The target is a ChsH2 C-terminal OB-fold domain-containing protein from Terriglobia.

Target sequence: MTGTVYTETTIYSPPEAFAGEAPYQLAIIHLDSGIRLTARIHGDPVRIGDRVALDEVHNSIHYFRKANLEVSHEHDPPRD

Starting nanobody, numbered sequentially along its chain: EVQLVESGGGLVQAGGSLRLSCAASGFTISNALGTWYRQAPGKEREWVAAIDIDGKTNYADSVKGRFTISRDNSKNTVYLQMNSLKPEDTAVYYCNVIVILSDGRLGEYWGQGTQVTVSS

All structures and outcomes here come from computation, and none has been measured in the laboratory.

## Variant 1: R105G

Problem: What does R105G, in CDR3, do to the starting design?

Solution: The modelled interaction gets weaker. Binder Arg105 only grazes target Thr7, Glu8 and Thr9, yet with glycine there the nanobody has no reliable pose. Such light contacts hardly explain this, although glycine may make the loop too flexible. The starting design remains the incumbent, the best so far.

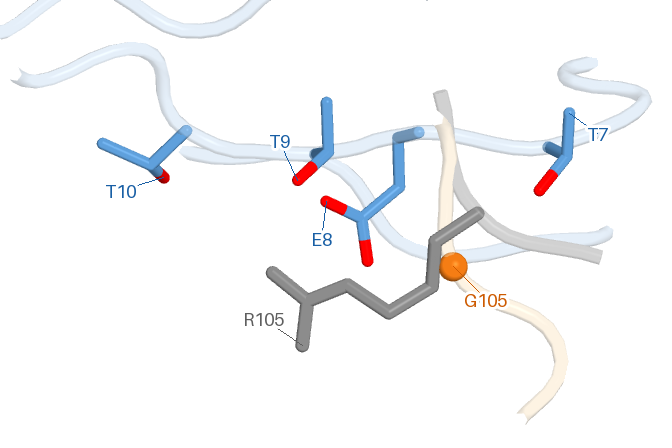
R105G beside target Thr7, Glu8, Thr9 and Thr10, with the old side chain in gray, the new in orange and target residues in blue. Throughout, dashed lines are the polar contacts of just the one model drawn; only those that persist from model to model count as bonds in the text.

## Variant 2: L33V, I53P and I98V

Problem: How does the design fare with L33V in CDR1, I53P in CDR2 and I98V in CDR3?

Solution: It ranks higher and becomes the incumbent, so all three mutations carry forward. Binder Leu33 lay against target Thr38, whereas Val33 meets Ile28 and Arg36. Pro53 rests on target Arg36, which Ile53 only brushed. Val98 keeps its predecessor's contacts with target Leu26 and Thr38 and adds Ile28.

The pose also shifts. Binder Tyr37, Trp47 and Asp52 gain contacts with target Ser60, His62 and Ile35 respectively, while binder Glu108 no longer packs against target Tyr24. Smaller side chains may let the nanobody settle closer to the target's strands, but no single mutation can be credited.

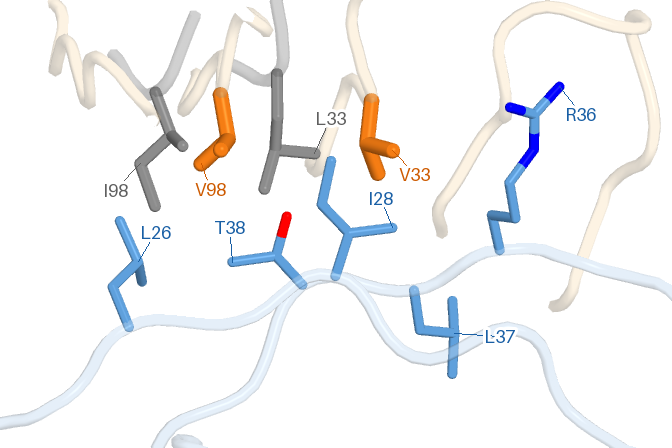
I98V and L33V with target Leu26, Ile28, Arg36, Leu37 and Thr38.

## Variant 3: L106I

Problem: What follows from L106I, which exchanges a CDR3 leucine for its isomer?

Solution: Predicted affinity is far lower, and the incumbent stays. Binder Leu106 lies across two target strands, touching Thr7, Glu8 and Thr9 on one and Leu26, Ala27 and Ile28 on the other, and its backbone hydrogen-bonds to Thr9. Isoleucine yields no dependable pose. It is just as hydrophobic but branches nearer the backbone, which suggests that shape matters here.

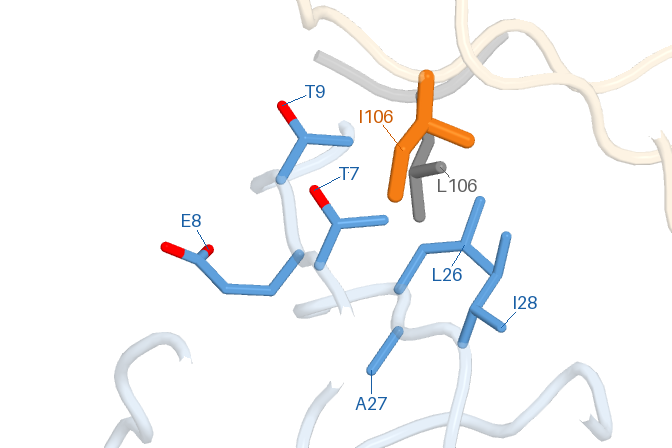
L106I with target Thr7 to Thr9 and Leu26 to Ile28.

## Variant 4: L106G

Problem: And if L106G removes that side chain altogether?

Solution: This variant ranks far below the incumbent and cannot be placed with confidence. Glycine could in principle still make the backbone hydrogen bond to target Thr9, but it has nothing to lay against Leu26, Ala27 and Ile28. The leucine's packing probably helps hold CDR3 in place.

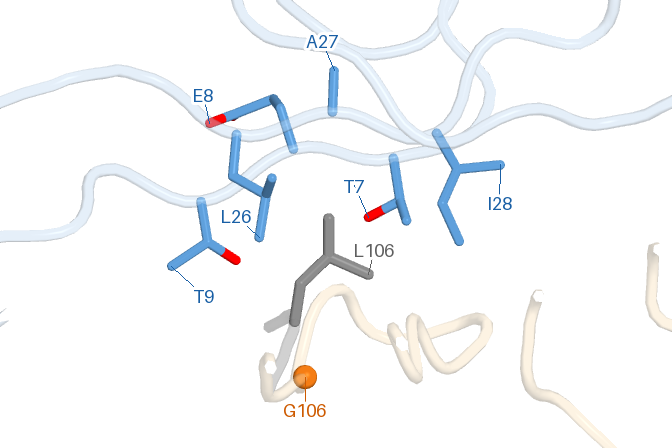
L106G laid onto the incumbent's pose, with target Thr7 to Thr9 and Leu26 to Ile28.

## Variant 5: V33M, D52Q and L106K

Problem: What comes of combining V33M in CDR1, D52Q in CDR2 and L106K in CDR3?

Solution: The modelled interaction gets much weaker, and none of the three is kept. In the incumbent, binder Val33 touches target Ile28 and Arg36, Asp52 sits against Ile35 and Arg36 and hydrogen-bonds to the Arg36 backbone, and Leu106 bridges its two strands. With longer side chains at all three sites, no trustworthy pose emerges. This variant alone cannot show which mutation is responsible.

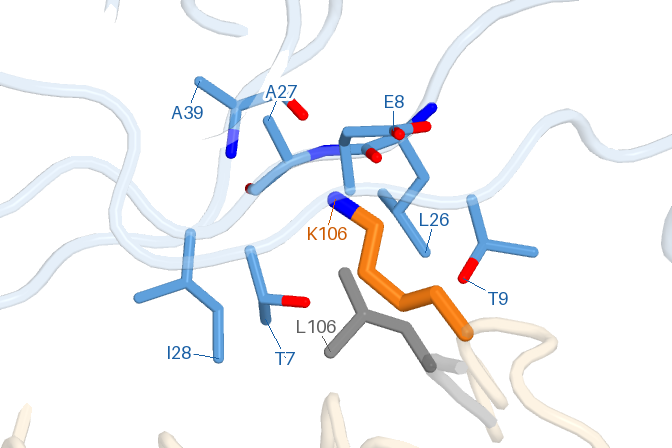
L106K laid onto the incumbent's pose, with target Thr7 to Thr9, Leu26 to Ile28 and Ala39.

## Variant 6: K56G

Problem: How does K56G, in CDR2, compare with the incumbent?

Solution: It ranks lower and is dropped. Binder Lys56 hydrogen-bonds to the backbone of target Gly34 and lays its chain along Ile35. Glycine loses the bond and scarcely reaches Ile35. Binder Asn58 picks up packing against Ile35, apparently too little to replace a side chain that offers both a nonpolar stem and a polar tip.

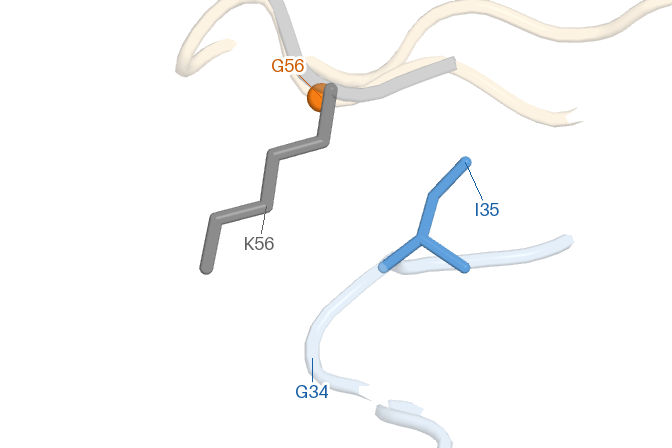
K56G with target Gly34 and Ile35.

## Variant 7: V33Y, P53E and K56I

Problem: What is the effect of V33Y in CDR1 together with P53E and K56I in CDR2?

Solution: Predicted affinity is lower, so the incumbent stands. Binder Tyr33 keeps the valine's contacts with target Ile28 and Arg36 and adds Thr38, and Glu53 forms a salt bridge with Arg36. Ile56, however, has no lasting contact where the lysine held Gly34 and Ile35.

Elsewhere, binder Asp52 loses its packing on target Ile35 and its hydrogen bond to the Arg36 backbone. Binder Trp47 trades contact with target His62 for a backbone hydrogen bond to Ser60, binder Tyr94 meets target Phe18, and binder Arg45 comes near the like-charged target Arg40. The losses seem to outweigh the gains, though the three mutations cannot be separated.

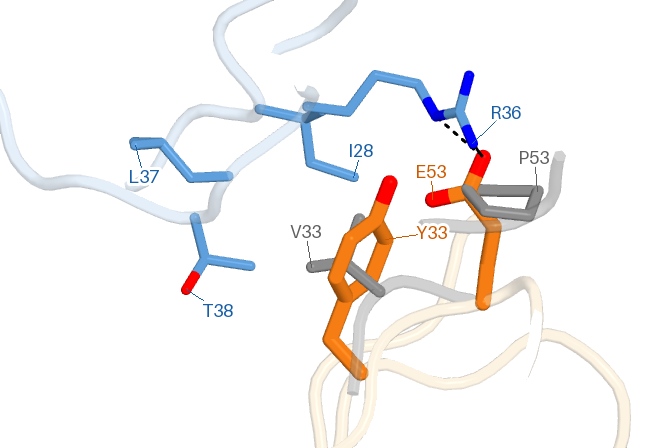
V33Y and P53E with target Ile28, Arg36, Leu37 and Thr38.

## Variant 8: L106K

Problem: What does the CDR3 mutation L106K do by itself?

Solution: The design ranks far lower, with no reliable pose, and the mutation is discarded. Lysine presumably fits poorly where leucine covered target Leu26, Ala27 and Ile28, since it is unbranched and brings a charge to a largely nonpolar patch. This mutation could account for the outcome of variant 5, although that does not clear the other two.

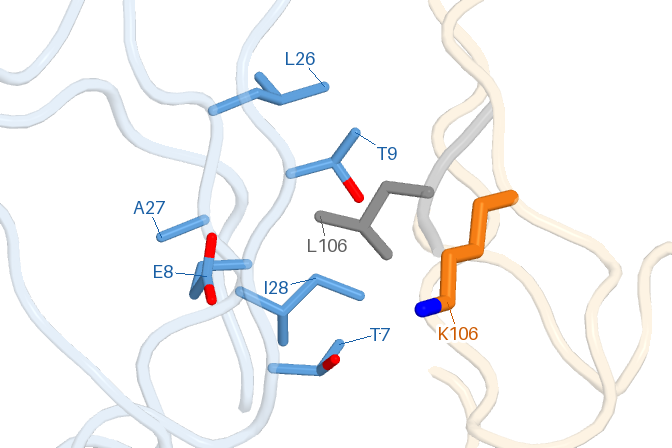
L106K alone, laid onto the incumbent's pose, with target Thr7 to Thr9 and Leu26 to Ile28.

## Variant 9: P53T

Problem: How does the design respond to P53T in CDR2?

Solution: The modelled interaction gets weaker, and proline stays. Binder Thr53 hydrogen-bonds to target Arg36 instead of packing against it. Meanwhile binder Val33 loses its contact with Arg36, Asp54 its salt bridge to Arg36, and Asp52 its packing on Ile35. Proline's rigid ring may keep the loop and the arginine arranged for several contacts at once, which one hydrogen bond does not repay.

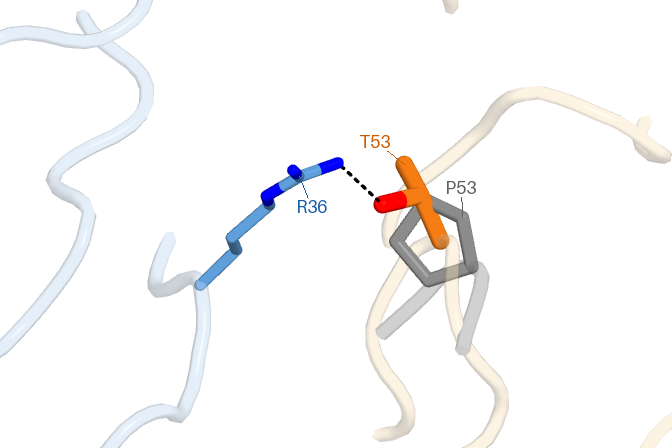
P53T with target Arg36.

## Variant 10: D54Q, K56A and L106Q

Problem: Where do D54Q and K56A in CDR2, with L106Q in CDR3, leave the design?

Solution: They leave it ranked far lower, and all are dropped. No convincing pose is found. The mutations remove the charge that binder Asp54 pairs with target Arg36, cut back the Lys56 side chain that reaches Gly34 and Ile35, and put a polar amide where Leu106 spans two strands. Earlier variants make position 106 a likely culprit, but each may contribute.

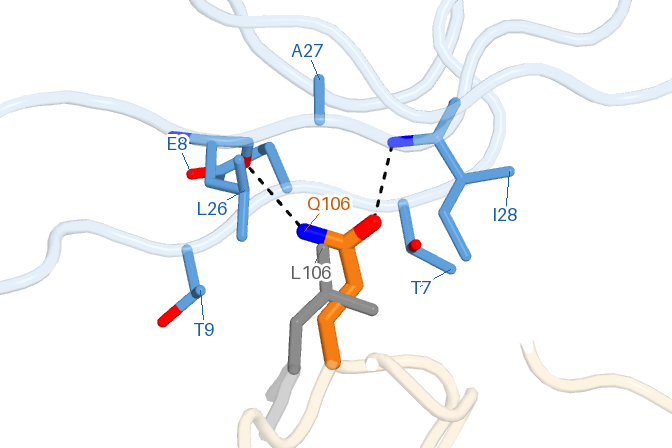
L106Q with target Thr7 to Thr9 and Leu26 to Ile28.

## Variant 11: G104V

Problem: What happens when G104V adds a side chain in CDR3?

Solution: Predicted affinity is much lower, and glycine is retained. Binder Gly104 makes a backbone hydrogen bond to target Thr7, while the valine variant has no dependable pose. Glycine allows backbone angles that valine strongly disfavors, so the loop may need it to turn and meet the target strand.

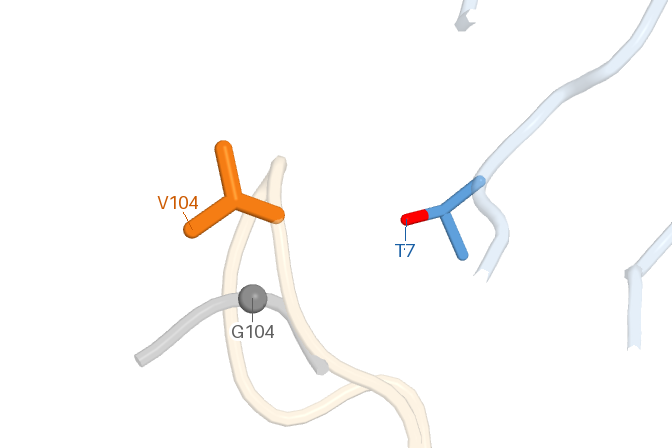
G104V with target Thr7.

## Variant 12: V33L

Problem: What if V33L returns this CDR1 position to its starting residue?

Solution: The variant ranks far lower, so valine stays. Binder Val33 fits against target Ile28 and Arg36, and with leucine the complex cannot be modelled confidently. Leucine may not suit the pose adopted in variant 2. Size alone is not the explanation, because the larger Tyr33 found a pose in variant 7, albeit with different neighbors.

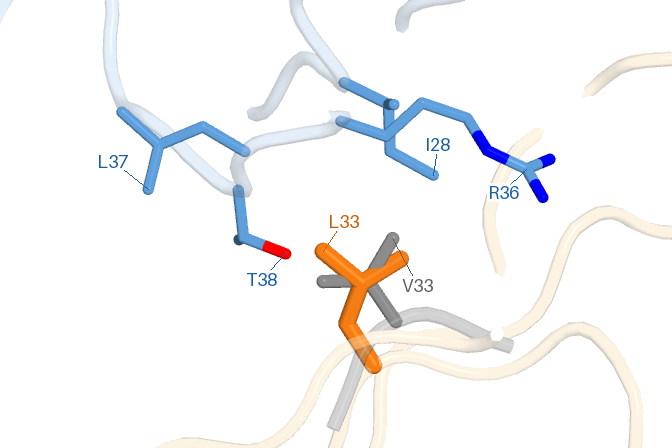
V33L with target Ile28, Arg36, Leu37 and Thr38.

## Variant 13: A50Y

Problem: How does an aromatic ring in CDR2, introduced by A50Y, affect the design?

Solution: The modelled interaction gets much weaker, and the incumbent is unchanged. Binder Ala50 only skims target Ile35 and Leu37, and tyrosine packs against both. But binder Val33 loses target Arg36, and binder Tyr37 loses target Ile61. The ring may act as a wedge, making its own contacts while pushing others apart.

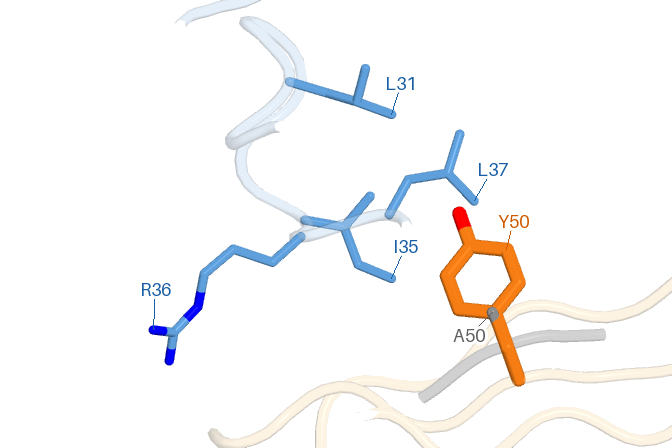
A50Y with target Leu31, Ile35, Arg36 and Leu37.

## Variant 14: N58L

Problem: What does N58L, at the end of CDR2, bring?

Solution: Predicted affinity is higher, and this variant becomes the incumbent. Binder Asn58 made only light contact with target Ile35. Leucine's contacts are also light, but extend to Met1 and Leu37. All three target residues are hydrophobic, so a nonpolar side chain plausibly suits them better than an amide.

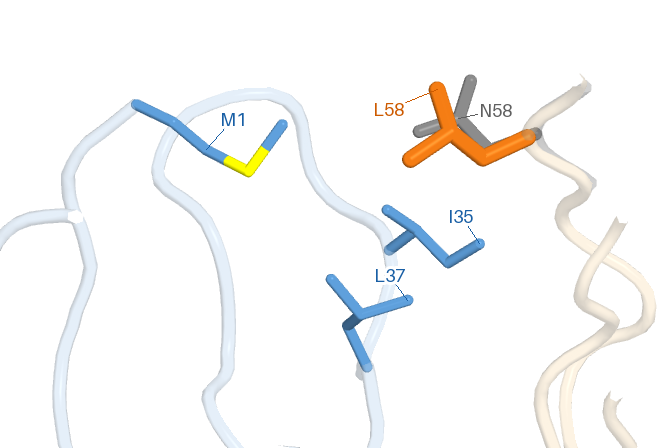
N58L with target Met1, Ile35 and Leu37.

## Variant 15: G107L

Problem: With Leu58 in place, what does G107L do in CDR3?

Solution: It ranks higher and is carried forward into a new incumbent. Neither glycine nor leucine at binder position 107 touches the target consistently, and binder Arg105 loses its packing against target Thr9. The contacts do not explain the gain. One possibility is that leucine stiffens the loop beside Leu106.

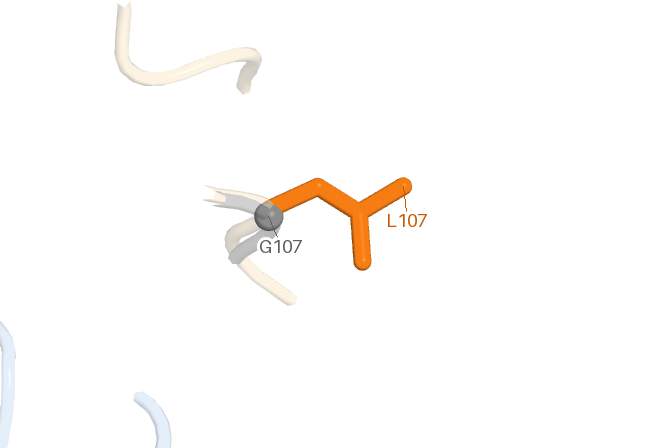
G107L, with no target residue near enough to be drawn.

## Variant 16: D52I

Problem: How does D52I, in CDR2, compare with this incumbent?

Solution: Predicted affinity falls sharply, and aspartate is kept. Binder Asp52 nestles against target Ile35 and Arg36 and hydrogen-bonds to the Arg36 backbone. Isoleucine gives no reliable pose. It might seem a good partner for Ile35, but its side chain cannot make that hydrogen bond, which probably helps anchor CDR2.

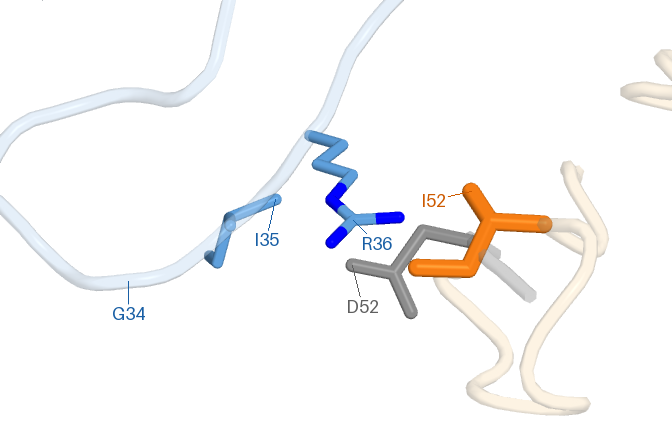
D52I with target Gly34, Ile35 and Arg36.

## What the target wants

The best design overall is variant 15, carrying L33V, I53P, N58L, I98V and G107L. It ranks far above the start, and its interface is predicted with confidence.

Final sequence: EVQLVESGGGLVQAGGSLRLSCAASGFTISNAVGTWYRQAPGKEREWVAAIDPDGKTLYADSVKGRFTISRDNSKNTVYLQMNSLKPEDTAVYYCNVVVILSDGRLLEYWGQGTQVTVSS

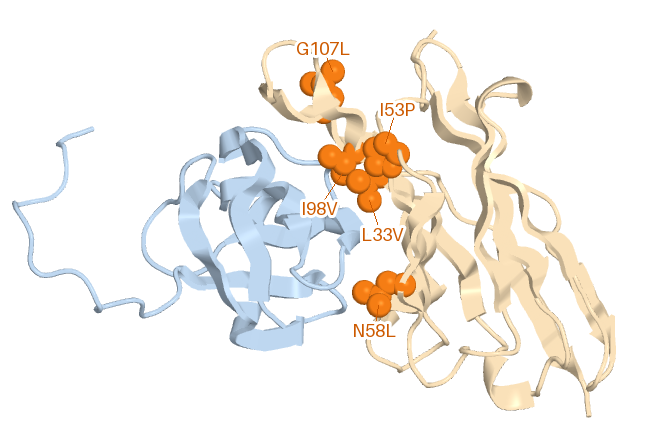
The whole final complex, with the target in pale blue, the binder in pale orange and side chains that differ from the start as orange spheres.

In CDR3, the predictions favor leucine at binder position 106, lying across target Thr7 to Thr9 and Leu26 to Ile28, with backbone hydrogen bonds from Gly104 to Thr7 and from Leu106 to Thr9. Compact nonpolar side chains, binder Val33, Val98 and Ile100, surround target Ile28. Arginine at 105 and leucine at 107 are each preferred to glycine, for reasons the contacts leave open.

In CDR2, they favor a set of residues around target Gly34 to Leu37. Binder Asp52 bonds to the Arg36 backbone, Pro53 packs against that arginine and Asp54 pairs with its charge, while long Lys56 and hydrophobic Leu58 cover Ile35. In the framework, binder Tyr37, Arg45 and Trp47 meet the target around Ser60, and Trp110 meets Phe18, though none of these was mutated.

The predictions argue against replacing Leu106, even with isoleucine, and against valine at 104, tyrosine at 50, isoleucine at 52, threonine at 53, glycine at 56 or a return to leucine at 33. They do not favor a new contact that comes at the cost of several neighboring ones.